Student: This site mixes exposed hydrophobic side chains with acidic ones. How can a nanobody cover the first without burying the second unpaired? The target is D-alanine--poly(phosphoribitol) ligase subunit 2.

Target: MSIAVSVTRQDDVDASVYSYLQSRFPALEGCSEDTPLIEGGALDSLGFLELMMFLSEHFGIELSDADFDPSVLGTPGQLIAFVRQARR

Starting nanobody: QVQLQESGGGLVQAGGSLRLSCAASGRTDSIDVMGWFRQAPGKEREFVAAIKRDSGSSYDADSVKGRFAISRDNAKNTVYLQMNSLKPEDTAVYYCAAIIATRIGGSLKFKRYWGQGTQVTVSS

A model of the two together, with the target as the first chain:
């Protein structure tokens, strides 16, 4: 069953985050908003760095050292929420 | 507690080359990733390249792909950035960074350490 059916494309942020995750990290194909990105083993520390750089560059967001915390930014849902808050 | 010391910066003409070094000292056995960021005047700090110390896997920013190469010497706790075909837009302070990843109760935590920076100036 495809997880993509449960994810709508009503928001460019959602689509961009999922597209990046699934194209860059094939183990995340079919991931959901609650999928643990690092705790589940799909990303290591370098992968998390790459992800943060993608968010910063793609969405124009300035990242602080506090933003490099996988307990806060460890799922697609958390990444999307972070981007939406940072863009306001 | 990790200390990072950059060296190798300077003034170079466009098209030239430089090699940056970053030596880590202190509690270096837990360093997982080392890499380089840069900051040009009036711009935010931008990622350049990083290398995983155990595997040698690396990741380069698109802006430097094919021109810069990151490498490591684990015996010296040192990473290098070979910068070729330099352009004036590469002018920046280059910062070494180290990432230490630890797991506490199943939760992964990252700590980033920064060097003091080394100036690279590329003249036209």
């Amino acid at each position: 069953m495809s997880i993509a059916v449960s994810v709508t494309r009503q928001d460019d942020v959602d689509a961009s985050v999922y597209s990046y995750l699934q194209s860059r990290f094939p183990a995340l194909e079919g991931c959901s908003e609650d999928t643990p990105l690092i705790e589940g083993g799909a990303l290591d520390s370098l992968g998390f760095l790459e992800l943060m750089m993608f968010l910063s560059e793609h969405f124009g967001i300035e990242l602080s050292d506090a933003d490099f915390d996988p307990s806060v930014l460890g799922t697609p849902g958390q990444l999307i929420a972070f981007v939406r808050q940072a863009r306001r | 507690q990790v200390q990072l010391q950059e060296s190798g910066g300077g003034l170079v003409q466009a098209g030239g080359s430089l090699r940056l070094s970053c030596a880590a000292s202190g509690r270096t056995d837990s360093i997982d990733v080392m890499g380089w960021f840069r900051q040009a005047p009036g711009k935010e700090r931008e990622f350049v390249a990083a290398i995983k110390r155990d595997s040698g896997s690396s990741y380069d920013a698109d802006s430097v792909k094919g021109r810069f190469a990151i490498s490591r010497d684990n015996a010296k706790n040192t990473v290098y950035l070979q910068m070729n075909s330099l352009k004036p837009e590469d002018t920046a302070v280059y910062y070494c960074a180290a990432i230490i990843a630890t797991r506490i109760g199943g939760s992964l935590k990252f700590k980033r350490y920064w060097g003091q920076g080394t100036q690279v100036t590329v003249s036209s």

Tutor: We can follow that through edits to the binder, each compared with the baseline, the best design so far. All structures and binding effects here are computed, not measured in a laboratory. Numbering is sequential along each chain, with no antibody scheme.

Student: So if I introduce V33T+F110L, does binding go down?

Tutor: Yes, it is predicted to drop, and no reliable pose emerges. In the baseline, CDR1 Val33 rests on target Ser45 and Leu46, while CDR3 Phe110 covers target Ile38, Ser45, Phe48 and Pro70. Added polarity or a lost ring could be responsible.

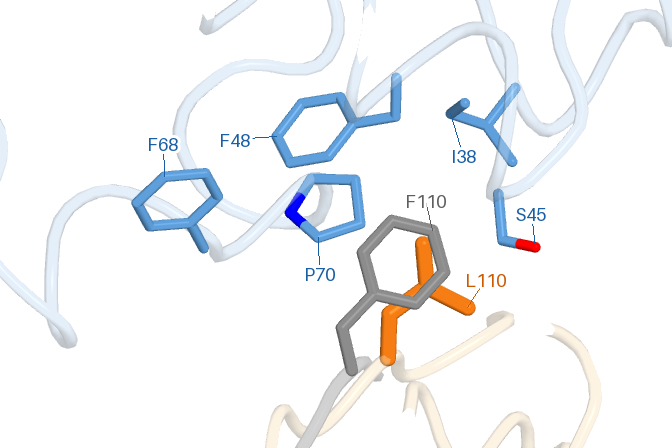
F110L near target Ile38, Phe48 and Pro70, with the old side chain gray, the new one orange and target residues blue. Throughout, dashed lines are the polar contacts of just the one model drawn; the text goes by what most predictions agree on, which may be fewer bonds.

Student: Is A101M tolerated without loss of affinity?

Tutor: Yes, and predicted affinity even improves. CDR3 Ala101 has no steady contact, whereas methionine reaches target Ser45, plausibly filling empty space. A101M joins the baseline.

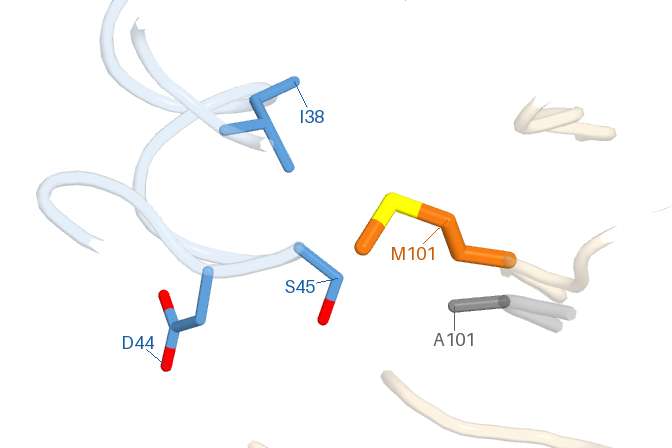
A101M near target Ile38, Asp44 and Ser45.

Student: After K52R+S107R, how well does this binder bind?

Tutor: Probably far less well, with no dependable pose predicted. Baseline CDR2 Lys52 lies against target Asp44 and Leu46, and CDR3 Ser107 grazes target Ser71. Both edits add bulk, and this step cannot separate them.

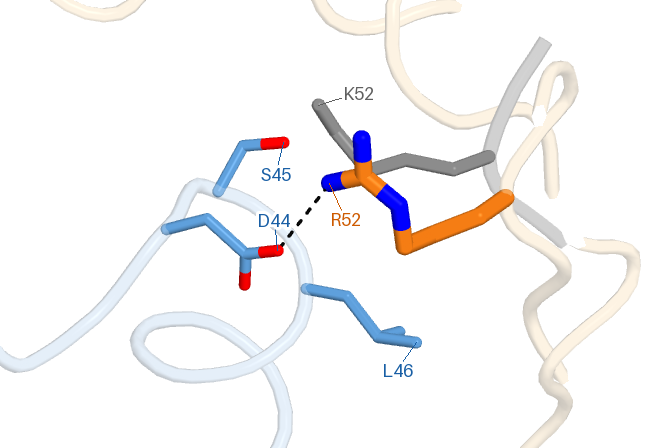
K52R near target Asp44, Ser45 and Leu46.

Student: Does binding rise after S107V+R112K?

Tutor: No, it falls sharply in the prediction, and the pose is uncertain. CDR3 Arg112 normally forms a salt bridge with target Asp65 and leans on target Phe68. Lysine keeps the charge with less reach, but valine also removes the hydroxyl near target Ser71, so blame is unclear.

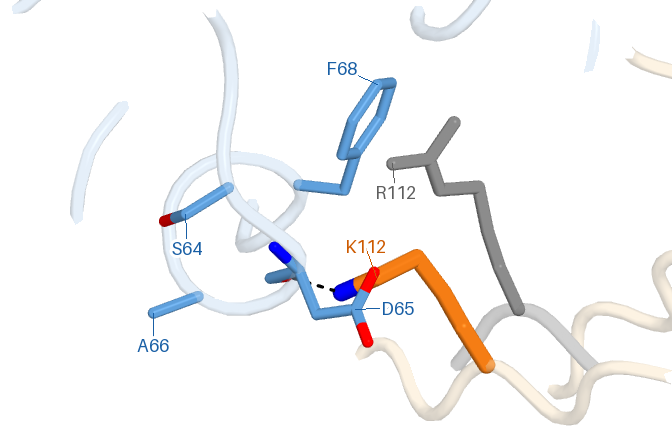
R112K near target Asp65 and Phe68.

Student: Would K52R alone disrupt binding to the target?

Tutor: Yes, severe disruption is predicted, with no trustworthy pose. The charge is unchanged, so arginine's broad guanidinium group perhaps fits poorly between target Asp44 and Leu46. This edit could explain the earlier K52R+S107R result by itself.

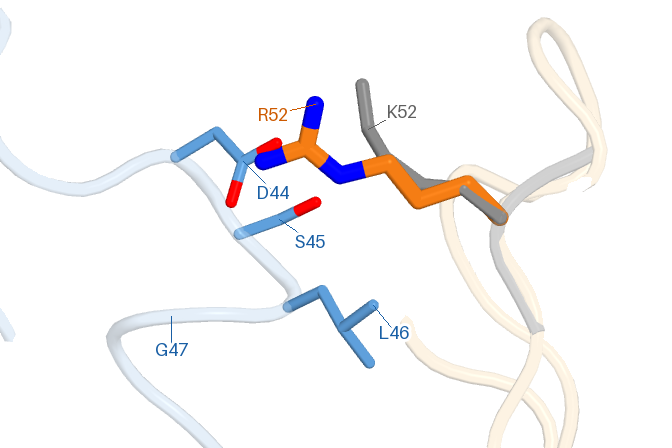
K52R, overlaid on the earlier design's pose, near target Asp44 and Leu46.

Student: If I introduce Y59Q+R112M, does binding go down?

Tutor: Yes, the predicted drop is large, and the binder finds no convincing placement. The pair removes the CDR2 ring lying against target Glu50 and the charge paired with target Asp65. Neither loss is isolated.

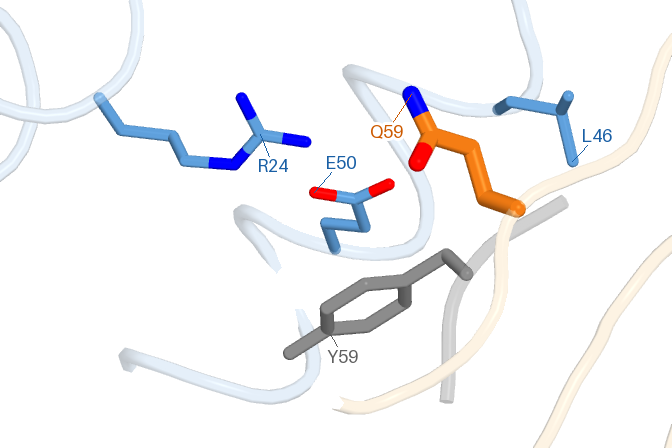
Y59Q near target Leu46 and Glu50.

Student: Is K109R tolerated without loss of affinity?

Tutor: No, much of the predicted affinity is lost, along with any reliable pose. CDR3 Lys109 only brushes target Ser71, so its contacts don't explain this.

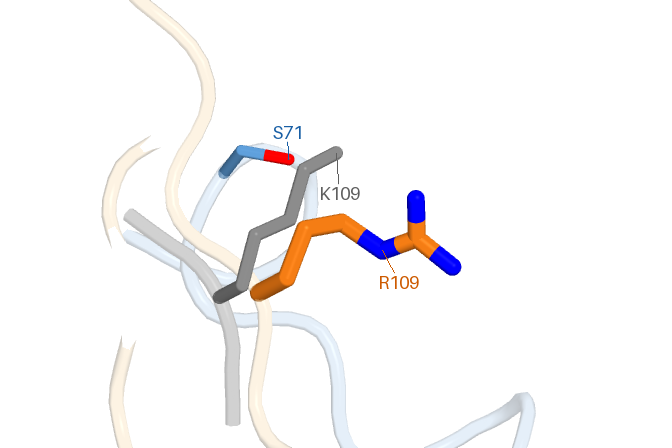
K109R, overlaid on the earlier design's pose, near target Ser71.

Student: After V33T alone, how well does it bind?

Tutor: Probably much less well, and the predicted pose is unreliable. Threonine is about valine's size but swaps a methyl for a hydroxyl. That suggests the spot against target Ser45 and Leu46 needs a nonpolar surface.

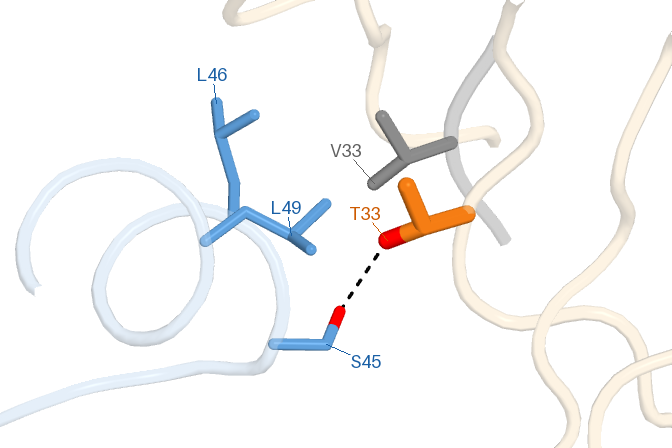
V33T near target Ser45, Leu46 and Leu49.

Student: Determine whether binding rises after R112Y.

Tutor: No, it is predicted to fall. The pose shifts: Tyr112 leaves target Asp65 and Phe68, lies against target Leu46 and Glu50, and hydrogen-bonds to the latter. Binder Ile99 loses target Leu49, and binder Leu108 loses target Pro70. The new contacts apparently don't repay the old.

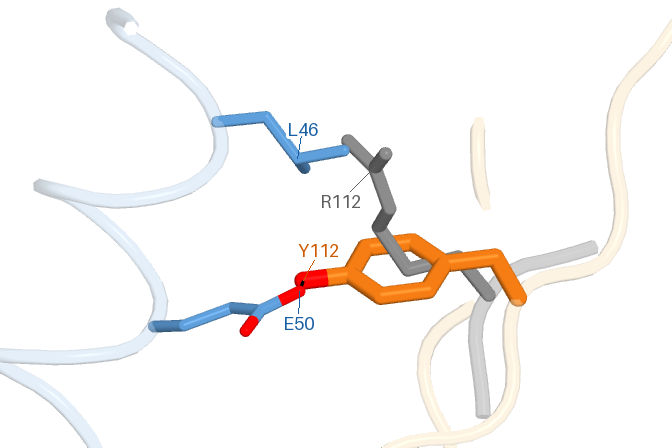
R112Y, with the old binder overlaid on the new pose, near target Leu46 and Glu50.

Student: Would S107R+K111I disrupt binding?

Tutor: No, it enhances predicted binding, and both edits enter the baseline. Where serine only grazed target Ser71, the longer Arg107 presses against it and forms a hydrogen bond, though binder Ile99 loses target Leu49. CDR3 position 111 has no steady contact before or after. The new bond is a plausible cause, but neither edit is tested alone.

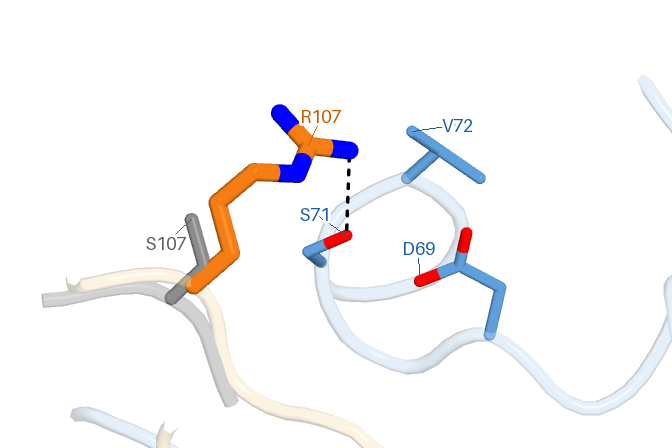
S107R near target Asp69, Ser71 and Val72.

Student: So if I introduce F110M, does binding go down?

Tutor: Yes, steeply, according to the prediction. Binder Phe110 now sits among target Phe48, Leu49, Phe68 and Pro70. Methionine loses Leu49, and a new salt bridge from binder Lys109 to target Asp69 doesn't compensate. A broad, rigid ring seems to fill this hydrophobic patch better than a flexible chain.

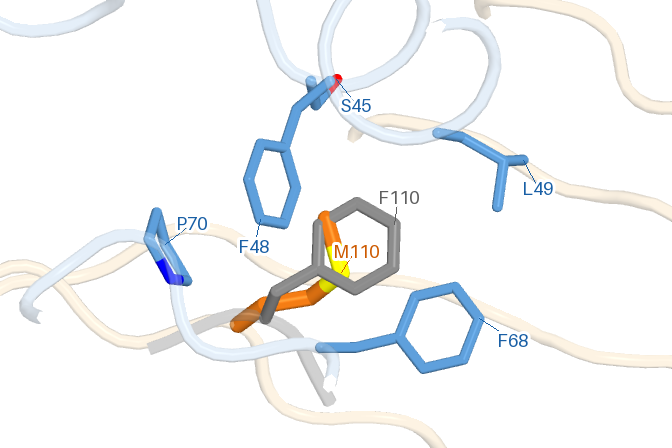
F110M near target Phe48, Leu49, Phe68 and Pro70.

Student: Is R103N tolerated without loss of affinity?

Tutor: No, a large loss is predicted. CDR3 Arg103 forms a salt bridge with target Glu39, while short, neutral asparagine makes no steady contact. Binder Ile99 regains target Leu49, but binder Arg107 loses its hydrogen bond and binder Tyr59 leaves target Met53. The bridge may help seat the whole loop.

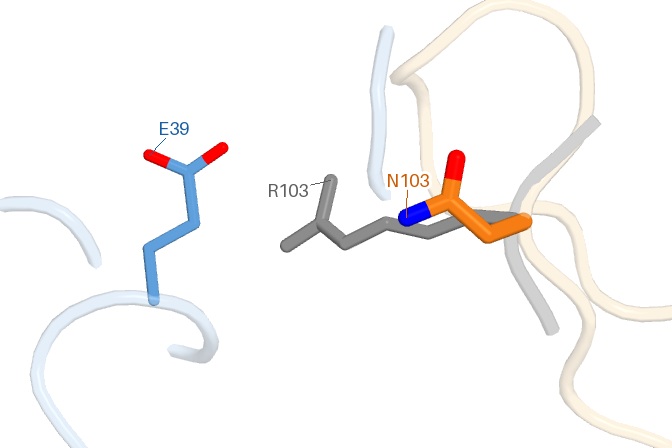
R103N near target Glu39.

Student: After Y59H, how well does this binder bind?

Tutor: Probably about as well as before, by the prediction, so the baseline stays. Tyrosine touches target Glu50 and Met53, and histidine keeps only Glu50. A smaller ring appears sufficient.

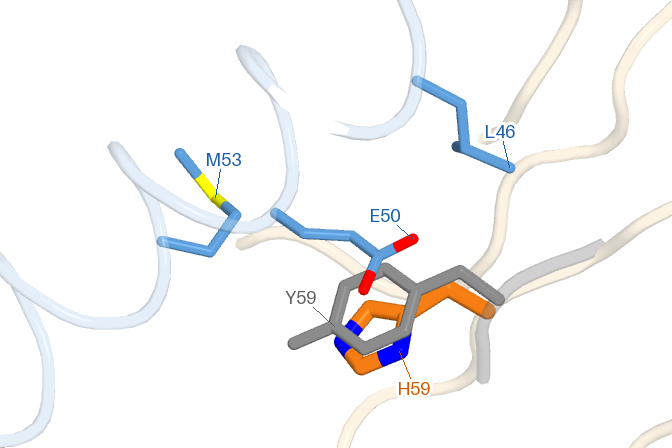
Y59H near target Glu50 and Met53.

Student: Does binding rise after R112L?

Tutor: Yes, it is predicted to rise, and R112L is carried forward. Leucine gives up the salt bridge to target Asp65 but stays against target Phe68. The binder's framework takes over: Arg45 pairs with Asp65, and Trp114 touches it and hydrogen-bonds to it. A compact hydrophobic side chain may suit Phe68 while leaving Asp65 room for other partners.

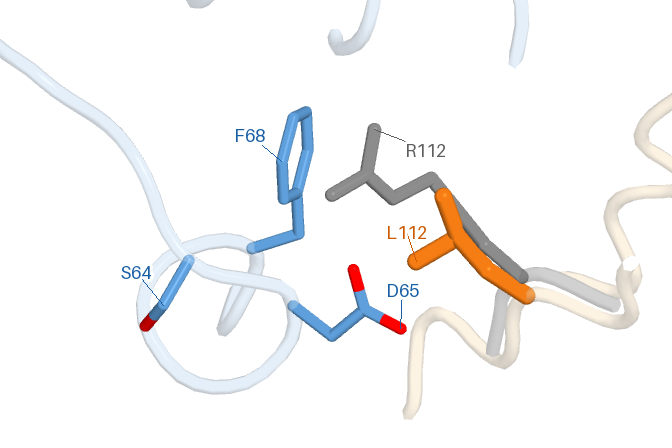
R112L near target Asp65 and Phe68.

Student: Would M101N+R107T disrupt binding?

Tutor: Yes, predicted binding suffers badly. Binder Met101 covers target Ile38 and Ser45, whereas asparagine just skims Ser45. Thr107 touches target Ser71 without the hydrogen bond. Binder Phe110 also loses target Leu49, although binder Lys109 pairs with target Asp69. Either shortening could be at fault.

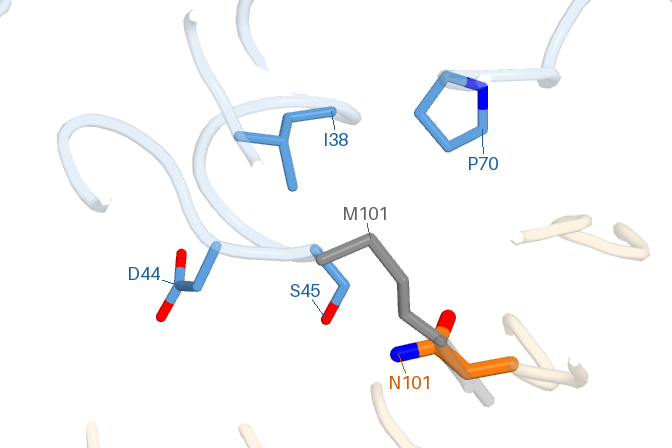
M101N near target Ile38 and Ser45.

Student: If I introduce D32L+S57M, does binding go down?

Tutor: Yes, a large drop is predicted, with no credible pose. CDR1 Asp32 rests on target Ser45, and CDR2 Ser57 is in marginal contact with target Leu46. Both become larger and nonpolar, which might crowd the interface or remove useful polarity.

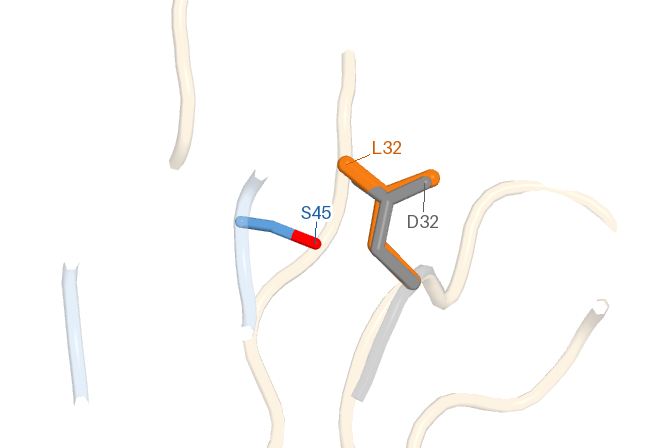
D32L, overlaid on the earlier design's pose, near target Ser45.

Student: Is L108N tolerated without loss of affinity?

Tutor: No, predicted affinity falls heavily. CDR3 Leu108 nestles against target Ile38 and Pro70, but polar asparagine only brushes target Ile38 and Glu39. Binder Met101, Arg103 and Phe110 also lose target Ser45, Glu39 and Leu49, respectively. Leucine seems to anchor the loop.

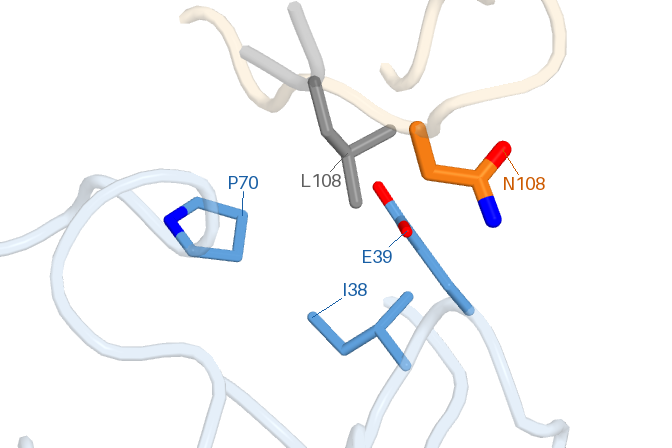
L108N near target Ile38, Glu39 and Pro70.

Student: After S57D+R107K, how well does it bind?

Tutor: Probably about as well as before, so the baseline stands. Binder position 57 still skims target Leu46, and Lys107 loses the hydrogen bond to target Ser71. Binder Lys109 gains a salt bridge to target Asp69, while binder Arg45 and Lys52 lose target Asp65 and Asp44. These changes may offset each other in the prediction.

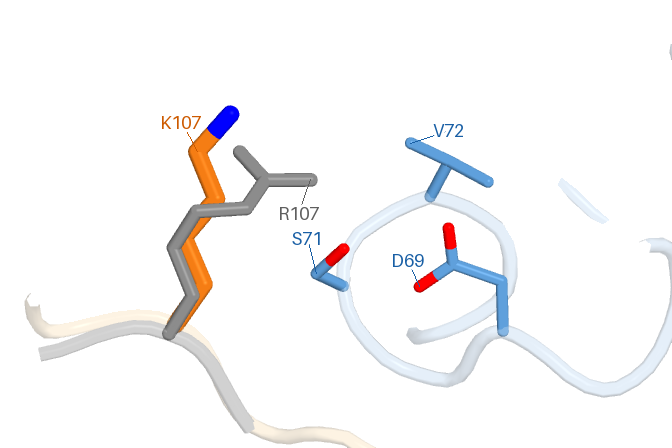
R107K near target Asp69, Ser71 and Val72.

Student: Which design comes out best?

Tutor: The one carrying A101M+S107R+K111I+R112L. It is predicted to bind far better than the start, with moderate confidence in its interface.

Final nanobody: QVQLQESGGGLVQAGGSLRLSCAASGRTDSIDVMGWFRQAPGKEREFVAAIKRDSGSSYDADSVKGRFAISRDNAKNTVYLQMNSLKPEDTAVYYCAAIIMTRIGGRLKFILYWGQGTQVTVSS

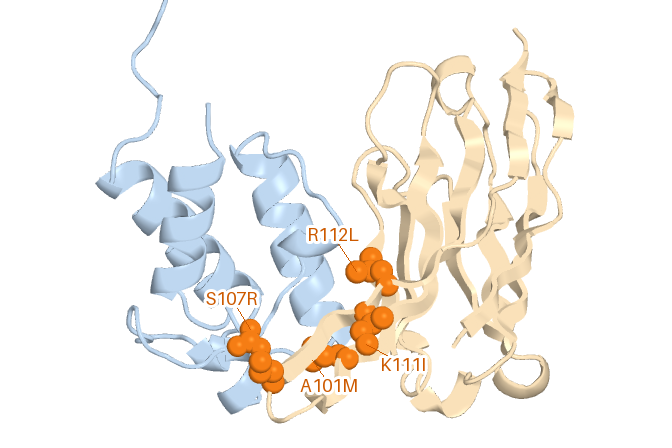
The whole final complex, with the target pale blue, the binder pale orange and side chains that differ from the start as orange spheres.

Student: What does this target want from a binder?

Tutor: The predictions favor nonpolar cover, mostly from CDR3: binder Phe110 on target Phe48, Leu49, Phe68 and Pro70, binder Leu108 and Met101 around target Ile38, and binder Leu112 on target Phe68. Binder Val33 adds cover over target Leu46, and framework Phe37 and Phe47 meet target Met53, though those two are never varied.

They also favor partners for the acids: binder Arg103 for target Glu39, binder Lys52 for target Asp44, and binder Arg45 and Trp114 for target Asp65. Binder Arg107 reaches target Ser71, but its hydrogen bond may be dispensable, and binder position 59 accepts tyrosine or histidine.

In the binder, they argue against polar replacements at 33 and 108, methionine at 110, tyrosine at 112 and losing the long cation at 103. Even lysine to arginine, at 52 or 109, is predicted to be costly.